# Substitutions in a nanobody designed against a CRM domain-containing protein

The target is a CRM domain-containing protein from Methanomicrobiaceae.

Target sequence: MSRRELNKELNELKATVWIGKNGIGESTVEEIKRQIKDSGTIKIKWLRSTDVNPEDIADKTGSTLVQTRGRTMVLQKRKK

Starting nanobody, numbered sequentially along the chain: EVQLVESGGGLVQAGGSLRLSCVASGIPKISLLFAWYRQPPGNERDWVATILFDSPSYADSVKGRFTVSRDNAKNTLYLQMNSLEPEDTATYYCWDSIRGIWGQGTLVTVSS

Here is the predicted structure of the unmutated complex.
């Protein structure tokens, strides 16, 4: 299997966190951390009008940034 | 129709090992993002492990004792469970995150 096939499958993954026009708040960061603890891998989607830095979100949540595509990102729990 | 079927559960003594299998049918390829969950008796379903392509991740409670792997030729996901403890007793489910499909579950009972 190739990275192209992985990315194609991740495009089909359902987002479970949506970041609205109010942007990233502390409660959103905590929700992301909770979902990663509870599932290991999540997809996040945000509105066109919202400035989101995927790398910053990954750092704030202690997770690995797996994919960024358009206004979505996939985060995975770090192995440590 | 896509189906996930777990197997390999049973009764094992504390300190023992079991290997669970999850076979996917009705599709030519197993999804690259798969997970194992477990539901202890009388409790909610808990995340155990995820494999993303060849990159595994684990819940803290099983890290170092459990190993998740895949065999794409057999459309099969595995969970190797070592150093089993009574608190590992649960029904174990595989979960296809891409398709949103649960398996039927396989019971693991760890006795002291």
């Amino acid at each position: 299997m190739s990275r192209r096939e992985l990315n194609k499958e991740l495009n089909e993954l359902k987002a479970t966190v949506w970041i609205g026009k109010n942007g990233i708040g502390e409660s959103t960061v905590e929700e992301i951390k909770r979902q990663i603890k509870d599932s290991g891998t999540i997809k996040i989607k945000w509105l066109r009008s919202t400035d989101v830095n995927p790398e910053d979100i990954a750092d704030k949540t202690g997770s690995t940034l797996v994919q960024t595509r358009g206004r979505t990102m996939v985060l995975q729990k770090r192995k440590k | 129709e896509v189906q996930l079927v777990e197997s390999g559960g049973g009764l094992v003594q504390a300190g023992g090992s079991l290997r669970l299998s999850c076979v996917a049918s009705g599709i030519p390829k197993i999804s690259l993002l798969f997970a194992w969950y477990r539901q202890p008796p009388g409790n909610e379903r808990d995340w155990v492990a995820t494999i993303l392509f060849d990159s595994p991740s684990y819940a803290d409670s099983v890290k170092g004792r459990f190993t998740v792997s895949r065999d794409n030729a057999k459309n099969t996901l595995y969970l190797q469970m070592n150093s089993l403890e009574p608190e590992d007793t649960a029904t174990y489910y595989c979960w296809d995150s891409i398709r949103g499909i649960w398996g039927q579950g396989t019971l693991v009972t760890v006795s002291s």

All structures and binding effects described here are inferred by computation, and none has been measured.

## Round 1

Predicted binding by the p.Thr50Ile variant falls far behind that of the starting design. Binder Thr50, in CDR2, hydrogen-bonds to the backbone of Ser39 in a target loop. Isoleucine is also β-branched but has no hydroxyl, and the variant cannot be placed reliably on the target. The lost bond or the added bulk may be responsible.

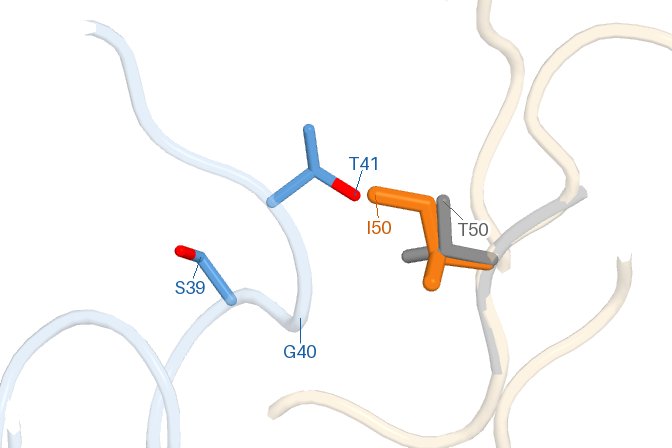
p.Thr50Ile overlaid on the earlier pose near target Ser39, Gly40 and Thr41, with the old side chain gray, the new one orange and target residues blue. Here and below, any dashes link polar atoms that lie close in one sampled model; some don't hold up in repeat predictions, and the text doesn't count them.

## Round 2

The thing to know about p.Ser31Lys/p.Leu33Val/p.Ser55Tyr/p.Ser97Val is that it greatly weakens the predicted interaction. In the starting design, binder Leu33 rests against target Leu13 and Thr41, the backbone of binder Ser55 bonds to target Gln76, and the other two serines are peripheral. Valine may be too short, or tyrosine too large, but no dependable complex emerges to tell us.

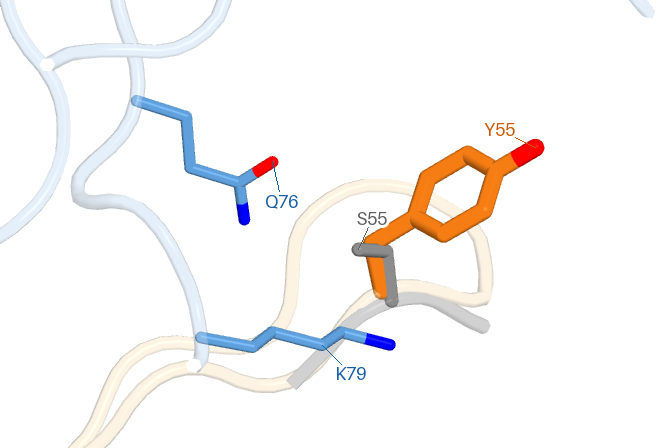
p.Ser55Tyr overlaid on the earlier pose near target Gln76 and Lys79.

## Round 3

Flag on p.Leu33Met/p.Phe53Ala: a predicted affinity gain, making this the best design so far. In CDR1, the binder's flexible Met33 keeps the contacts with target Leu13 and Thr41. In CDR2, Ala53 still meets target Leu6 but gives up target Met1. Methionine may fit better, or removing the ring may relieve crowding; the contacts alone do not explain the gain.

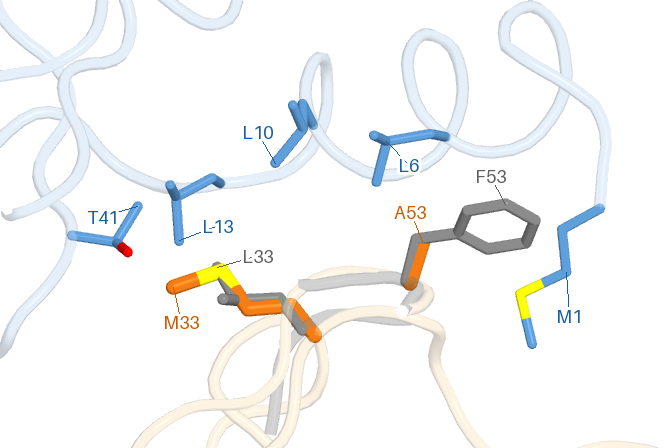
p.Leu33Met/p.Phe53Ala with target Met1, Leu6, Leu13 and Thr41.

## Round 4

Here p.Pro56Val/p.Ile98Leu sharply lowers predicted binding. In CDR3, binder residue 98 shifts from target Leu13 to Glu9 and Glu12, exchanging a hydrophobic partner for charged ones. Binder Val56 only grazes target Lys79, and neighbouring Ser55 loses its backbone bond to target Gln76. Either substitution could carry the cost.

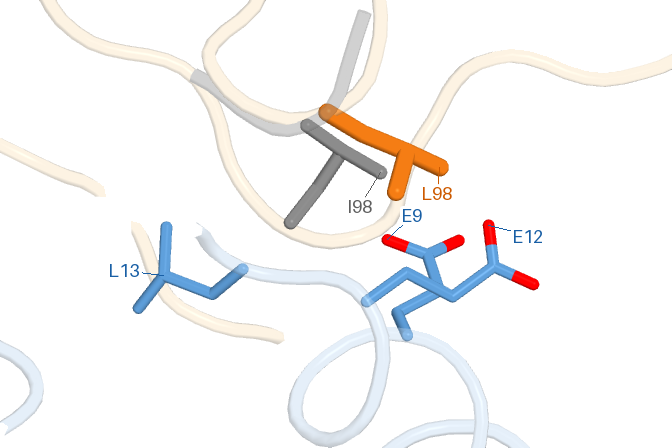
p.Ile98Leu with target Glu9, Glu12 and Leu13.

## Round 5

Under the p.Ile30Asn/p.Leu32Asn/p.Leu52Ala/p.Ala53Glu variant, interaction with the target is predicted to be strongly disfavoured. The model finds no convincing arrangement for the pair. Binder Leu32 normally lies against target Met1, Glu5, Leu6 and Glu9, while binder Leu52 bridges target Leu6, Val66 and Gln76. Shrinking these leucines and adding polar groups around them probably strips away much of the hydrophobic contact.

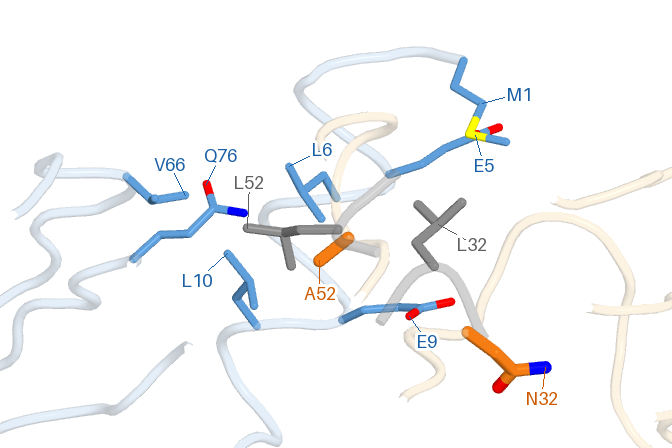
p.Leu32Asn/p.Leu52Ala overlaid on the earlier pose near target Met1, Leu6, Glu9 and Val66.

## Round 6

Predicted binding by the p.Met33Leu/p.Pro56Thr/p.Ser57Thr/p.Ser97Lys variant trails that of the best design so far. Binder Lys97 gains hydrogen bonds to target Ser39 and the Thr41 backbone, and binder Thr57 settles against target Gln76 and Lys77. Binder Leu33 keeps the same partners as methionine, while the Ser55 backbone bond is lost. New hydrogen bonds do not guarantee improvement, perhaps because burying a lysine means shedding its water.

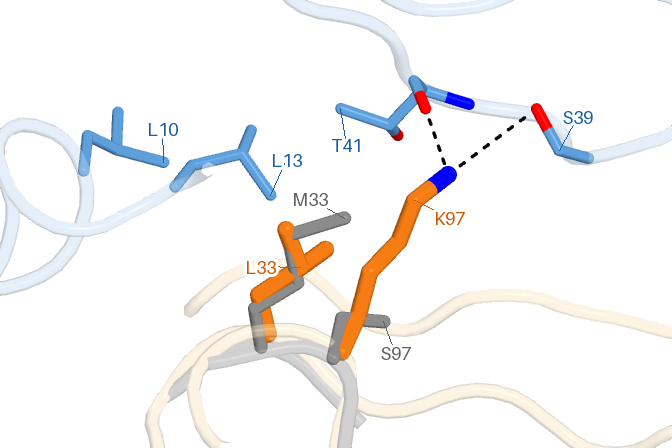
p.Met33Leu/p.Ser97Lys with target Leu10, Leu13, Ser39 and Thr41.

## Round 7

The thing to know about p.Ile30Arg/p.Leu32Asn/p.Leu52Ala/p.Ala53Phe is that the modelled interaction becomes much weaker. As in round 5, both binder leucines beside target Leu6 are gone and the complex is poorly defined. Different residues at binder positions 30 and 53 bring no rescue, which points toward the shared substitutions without separating them.

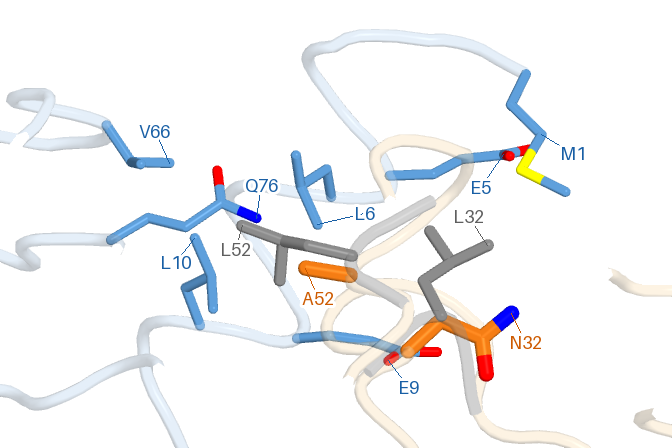
p.Leu32Asn/p.Leu52Ala overlaid on the earlier pose near target Glu5, Leu6, Val66 and Gln76.

## Round 8

Flag on p.Ile30Met/p.Ala53Gly/p.Pro56Thr/p.Ser57Thr: a large predicted affinity loss. Binder Thr57 gains contact with target Gln76, but Gly53 hardly reaches target Leu6, and Met30 stays peripheral. Unchanged CDR2 residues are affected too: Thr50 and Ser55 lose their bonds to target Ser39 and Gln76, and Leu52 trades target Val66 for Leu10. Adding a glycine while removing a proline may loosen the loop.

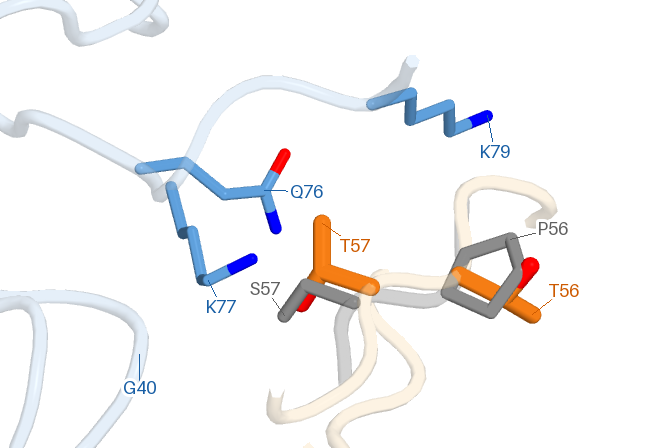
p.Ser57Thr/p.Pro56Thr with target Gly40, Gln76, Lys77 and Lys79.

## Round 9

Here p.Ile30Phe/p.Ser31Phe/p.Leu52Gln/p.Tyr58Phe cuts predicted binding steeply, leaving no trustworthy pose. Binder Tyr58 bonds to target Lys77 through its backbone, which phenylalanine could also do. Likelier problems are the polar Gln52 beside target Leu6 and Val66, or the two new CDR1 rings near target Glu9.

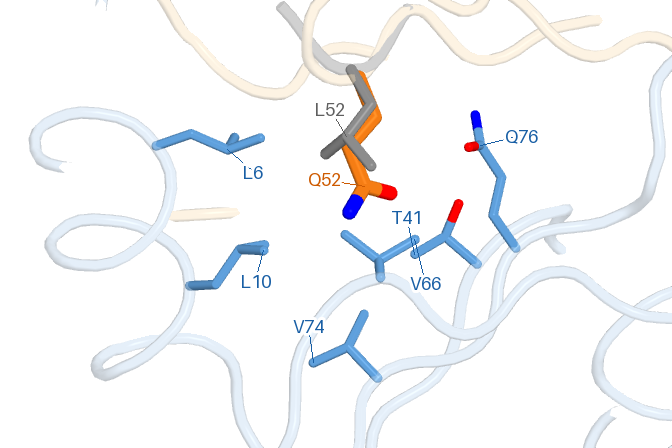
p.Leu52Gln overlaid on the earlier pose near target Leu6, Val66 and Gln76.

## Round 10

Under the p.Met33Tyr/p.Ser55Gln variant, the modelled interaction is heavily disfavoured, and the binder's position becomes uncertain. A rigid tyrosine may not fit where binder Met33 meets target Leu13 and Thr41. Glutamine can form hydrogen bonds, but may be too long to reproduce those between binder Ser55 and target Gln76.

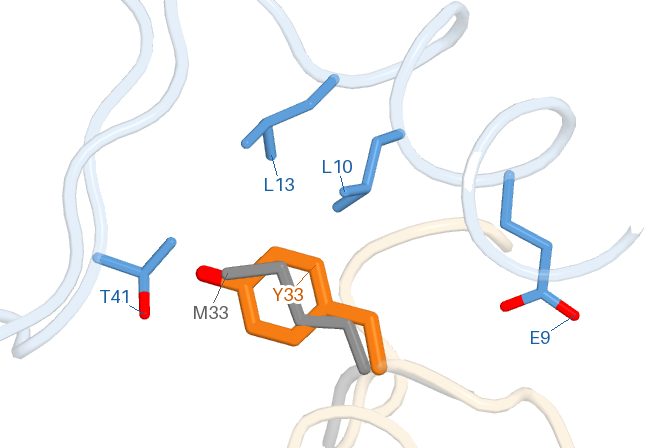
p.Met33Tyr with target Glu9, Leu10, Leu13 and Thr41.

## Round 11

Predicted binding by the p.Lys29His variant is far below that of the best design so far. Binder Lys29, in CDR1, forms a salt bridge with Glu5 on the target helix, whereas histidine makes no lasting contact. Being shorter and mostly neutral, histidine is probably a poor partner for this acidic surface.

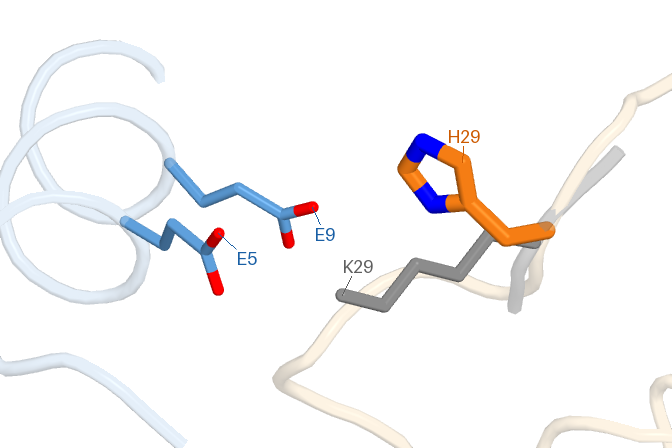
p.Lys29His with target Glu5 and Glu9.

## Round 12

The thing to know about p.Ser57Val is that it strengthens the predicted interaction, so it is carried forward. Binder Ser57 only brushes the target, while valine sits against target Gln76 and Lys79. Its methyl groups plausibly cover the nonpolar stems of these polar side chains. The binder's Ser55 backbone bond to target Gln76 disappears here too, so losing it need not be decisive.

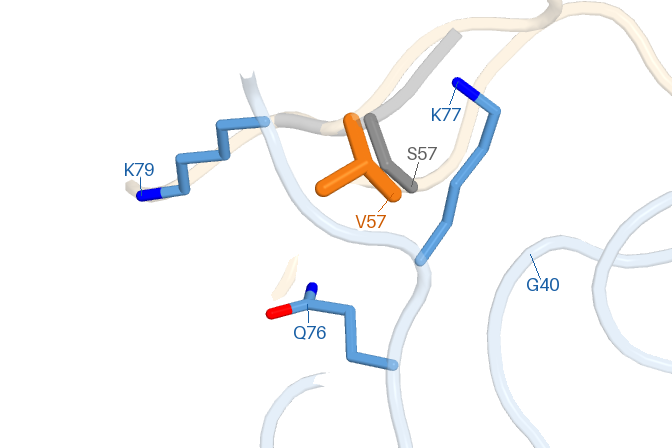
p.Ser57Val with target Gly40, Gln76, Lys77 and Lys79.

## Round 13

Flag on p.Leu32Trp/p.Ala53Phe/p.Val57Ser/p.Ser97Tyr: a steep predicted drop in affinity, with no well-defined complex. The variant undoes the valine gain and adds three aromatic side chains. Binder Trp32 and Phe53 may crowd each other around target Met1 and Leu6, and binder Tyr97 adds bulk near target Leu13.

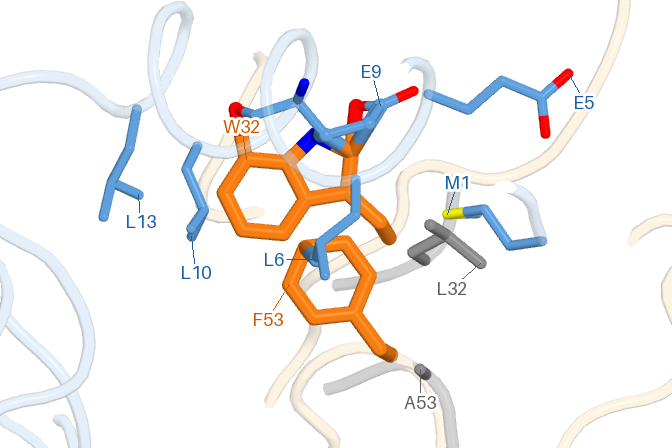
p.Leu32Trp/p.Ala53Phe with target Met1, Glu5, Leu6 and Glu9.

## Round 14

Here p.Lys29Asn/p.Ser31Arg/p.Ser55Phe/p.Tyr58Ser greatly reduces predicted binding. Binder Phe55 cannot keep serine's hydrogen bond to target Lys79, a plausible cost. Binder Lys29 is by now only loosely near target Glu5, and asparagine loses even that, while Arg31 makes no salt bridge with target Glu9. Binder Ser58 retains the backbone bond to target Lys77, and Ile98 picks up target Glu12.

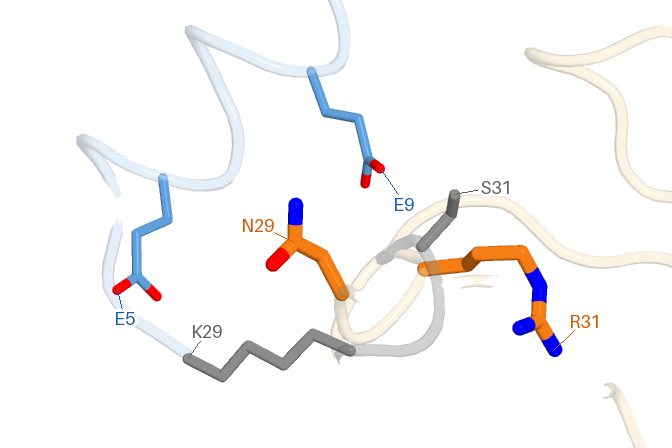
p.Ser31Arg/p.Lys29Asn with target Glu5 and Glu9.

## Round 15

Under the p.Phe34Ala/p.Ala53Leu/p.Pro56Thr/p.Ser97Asn variant, the predicted interaction is favoured, and this becomes the best design so far. Binder Leu53 lies against target Met1 and Leu6, which alanine scarcely reached. Binder Ser55 gains a hydrogen bond to target Gln76, and framework Asn72 meets target Met1. Binder Thr56 and Asn97 remain marginal, and residue 34 has no persistent target contact. Leucine offers the clearest explanation, though no variant isolates it.

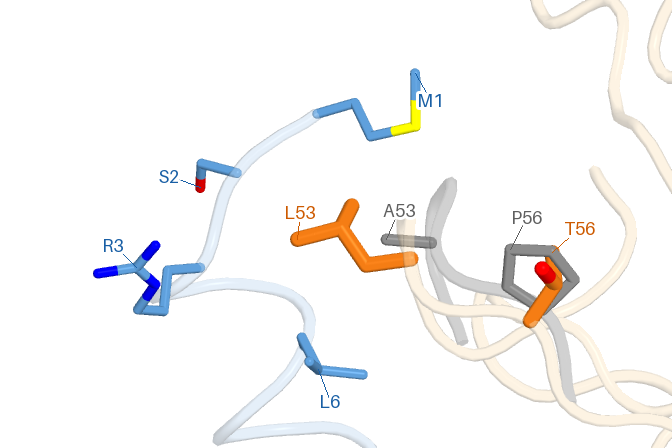
p.Ala53Leu/p.Pro56Thr with target Met1, Ser2, Arg3 and Leu6.

## Round 16

Predicted binding by the p.Lys29Arg/p.Leu32Phe/p.Leu52Phe/p.Leu53Phe variant lags far behind that of the best design so far. Binder Arg29 gains a salt bridge to target Glu9, but the rings redistribute the hydrophobic contacts. Binder Phe32 loses target Met1, Glu5, Leu6 and its backbone bond to Glu9. Binder Phe52 leaves target Leu6 for Val66 and Val74, while Phe53 trades target Met1 for Leu10. Shape seems to matter here as well as hydrophobicity.

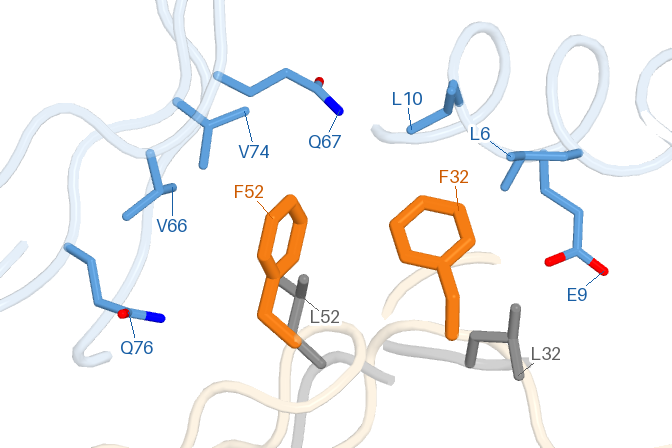
p.Leu32Phe/p.Leu52Phe with target Leu6, Glu9, Leu10, Val66 and Val74.

## Round 17

The thing to know about p.Ser31Asn/p.Leu52Gly/p.Leu53Met/p.Val57Asn is that it severely weakens the predicted interaction, and no reliable pose remains. Binder Gly52 has no side chain to offer target Leu6, and Asn57 puts an amide where valine met target Gly40 and Gln76. Both are plausible causes, although the effects of binder Asn31 and Met53 cannot be separated out.

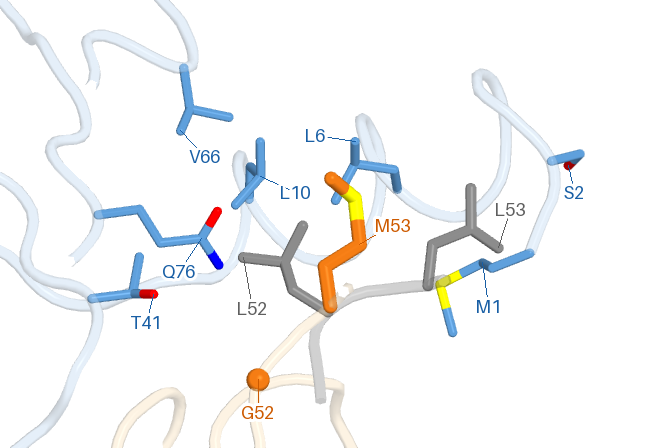
p.Leu53Met/p.Leu52Gly with target Met1, Leu6, Val66 and Gln76.

## What the target wants from a binder

The best design overall comes from round 15. It carries p.Leu33Met/p.Phe34Ala/p.Phe53Leu/p.Pro56Thr/p.Ser57Val/p.Ser97Asn and is predicted to bind far better than the start, with a confidently modelled interface.

Final sequence: EVQLVESGGGLVQAGGSLRLSCVASGIPKISLMAAWYRQPPGNERDWVATILLDSTVYADSVKGRFTVSRDNAKNTLYLQMNSLEPEDTATYYCWDNIRGIWGQGTLVTVSS

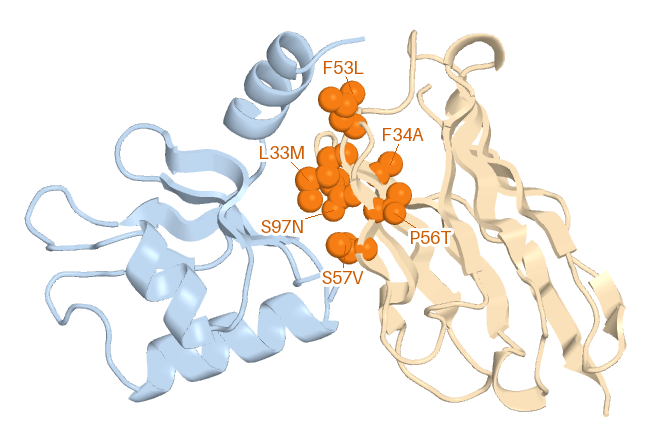
The whole final complex, with the target pale blue, the binder pale orange and side chains that differ from the start as orange spheres.

The predictions favor medium-sized aliphatic side chains along the target's N-terminal region. Binder Leu32, Leu52 and Leu53 surround target Leu6, while binder Met33 and Ile98 cover target Leu13. Every variant replacing Leu32 or Leu52 does much worse, though always with other substitutions present.

Around target residues 38–40 and 76–79, the favored mix is more polar. Binder Ser55 hydrogen-bonds to target Gln76 and Lys79, with the compact, nonpolar Val57 nearby. The binder's Tyr58 backbone and acidic Asp60 hold target Lys77, and its Lys63 bonds to the target Lys79 backbone. Framework Trp47 spans target Asp38 to Gly40 and Lys77. Trp47, Asp60 and Lys63 are never varied, so their importance is inferred from contacts alone.

Single substitutions support valine at binder position 57, threonine over isoleucine at 50, and lysine over histidine at 29, although the last two positions are not among the final design's main contacts. The predictions argue against aromatic crowding at binder positions 32, 33, 52 and 53, tiny or polar replacements for the leucines, large side chains at 55, and giving up hydrophobic fit for an extra hydrogen bond or salt bridge.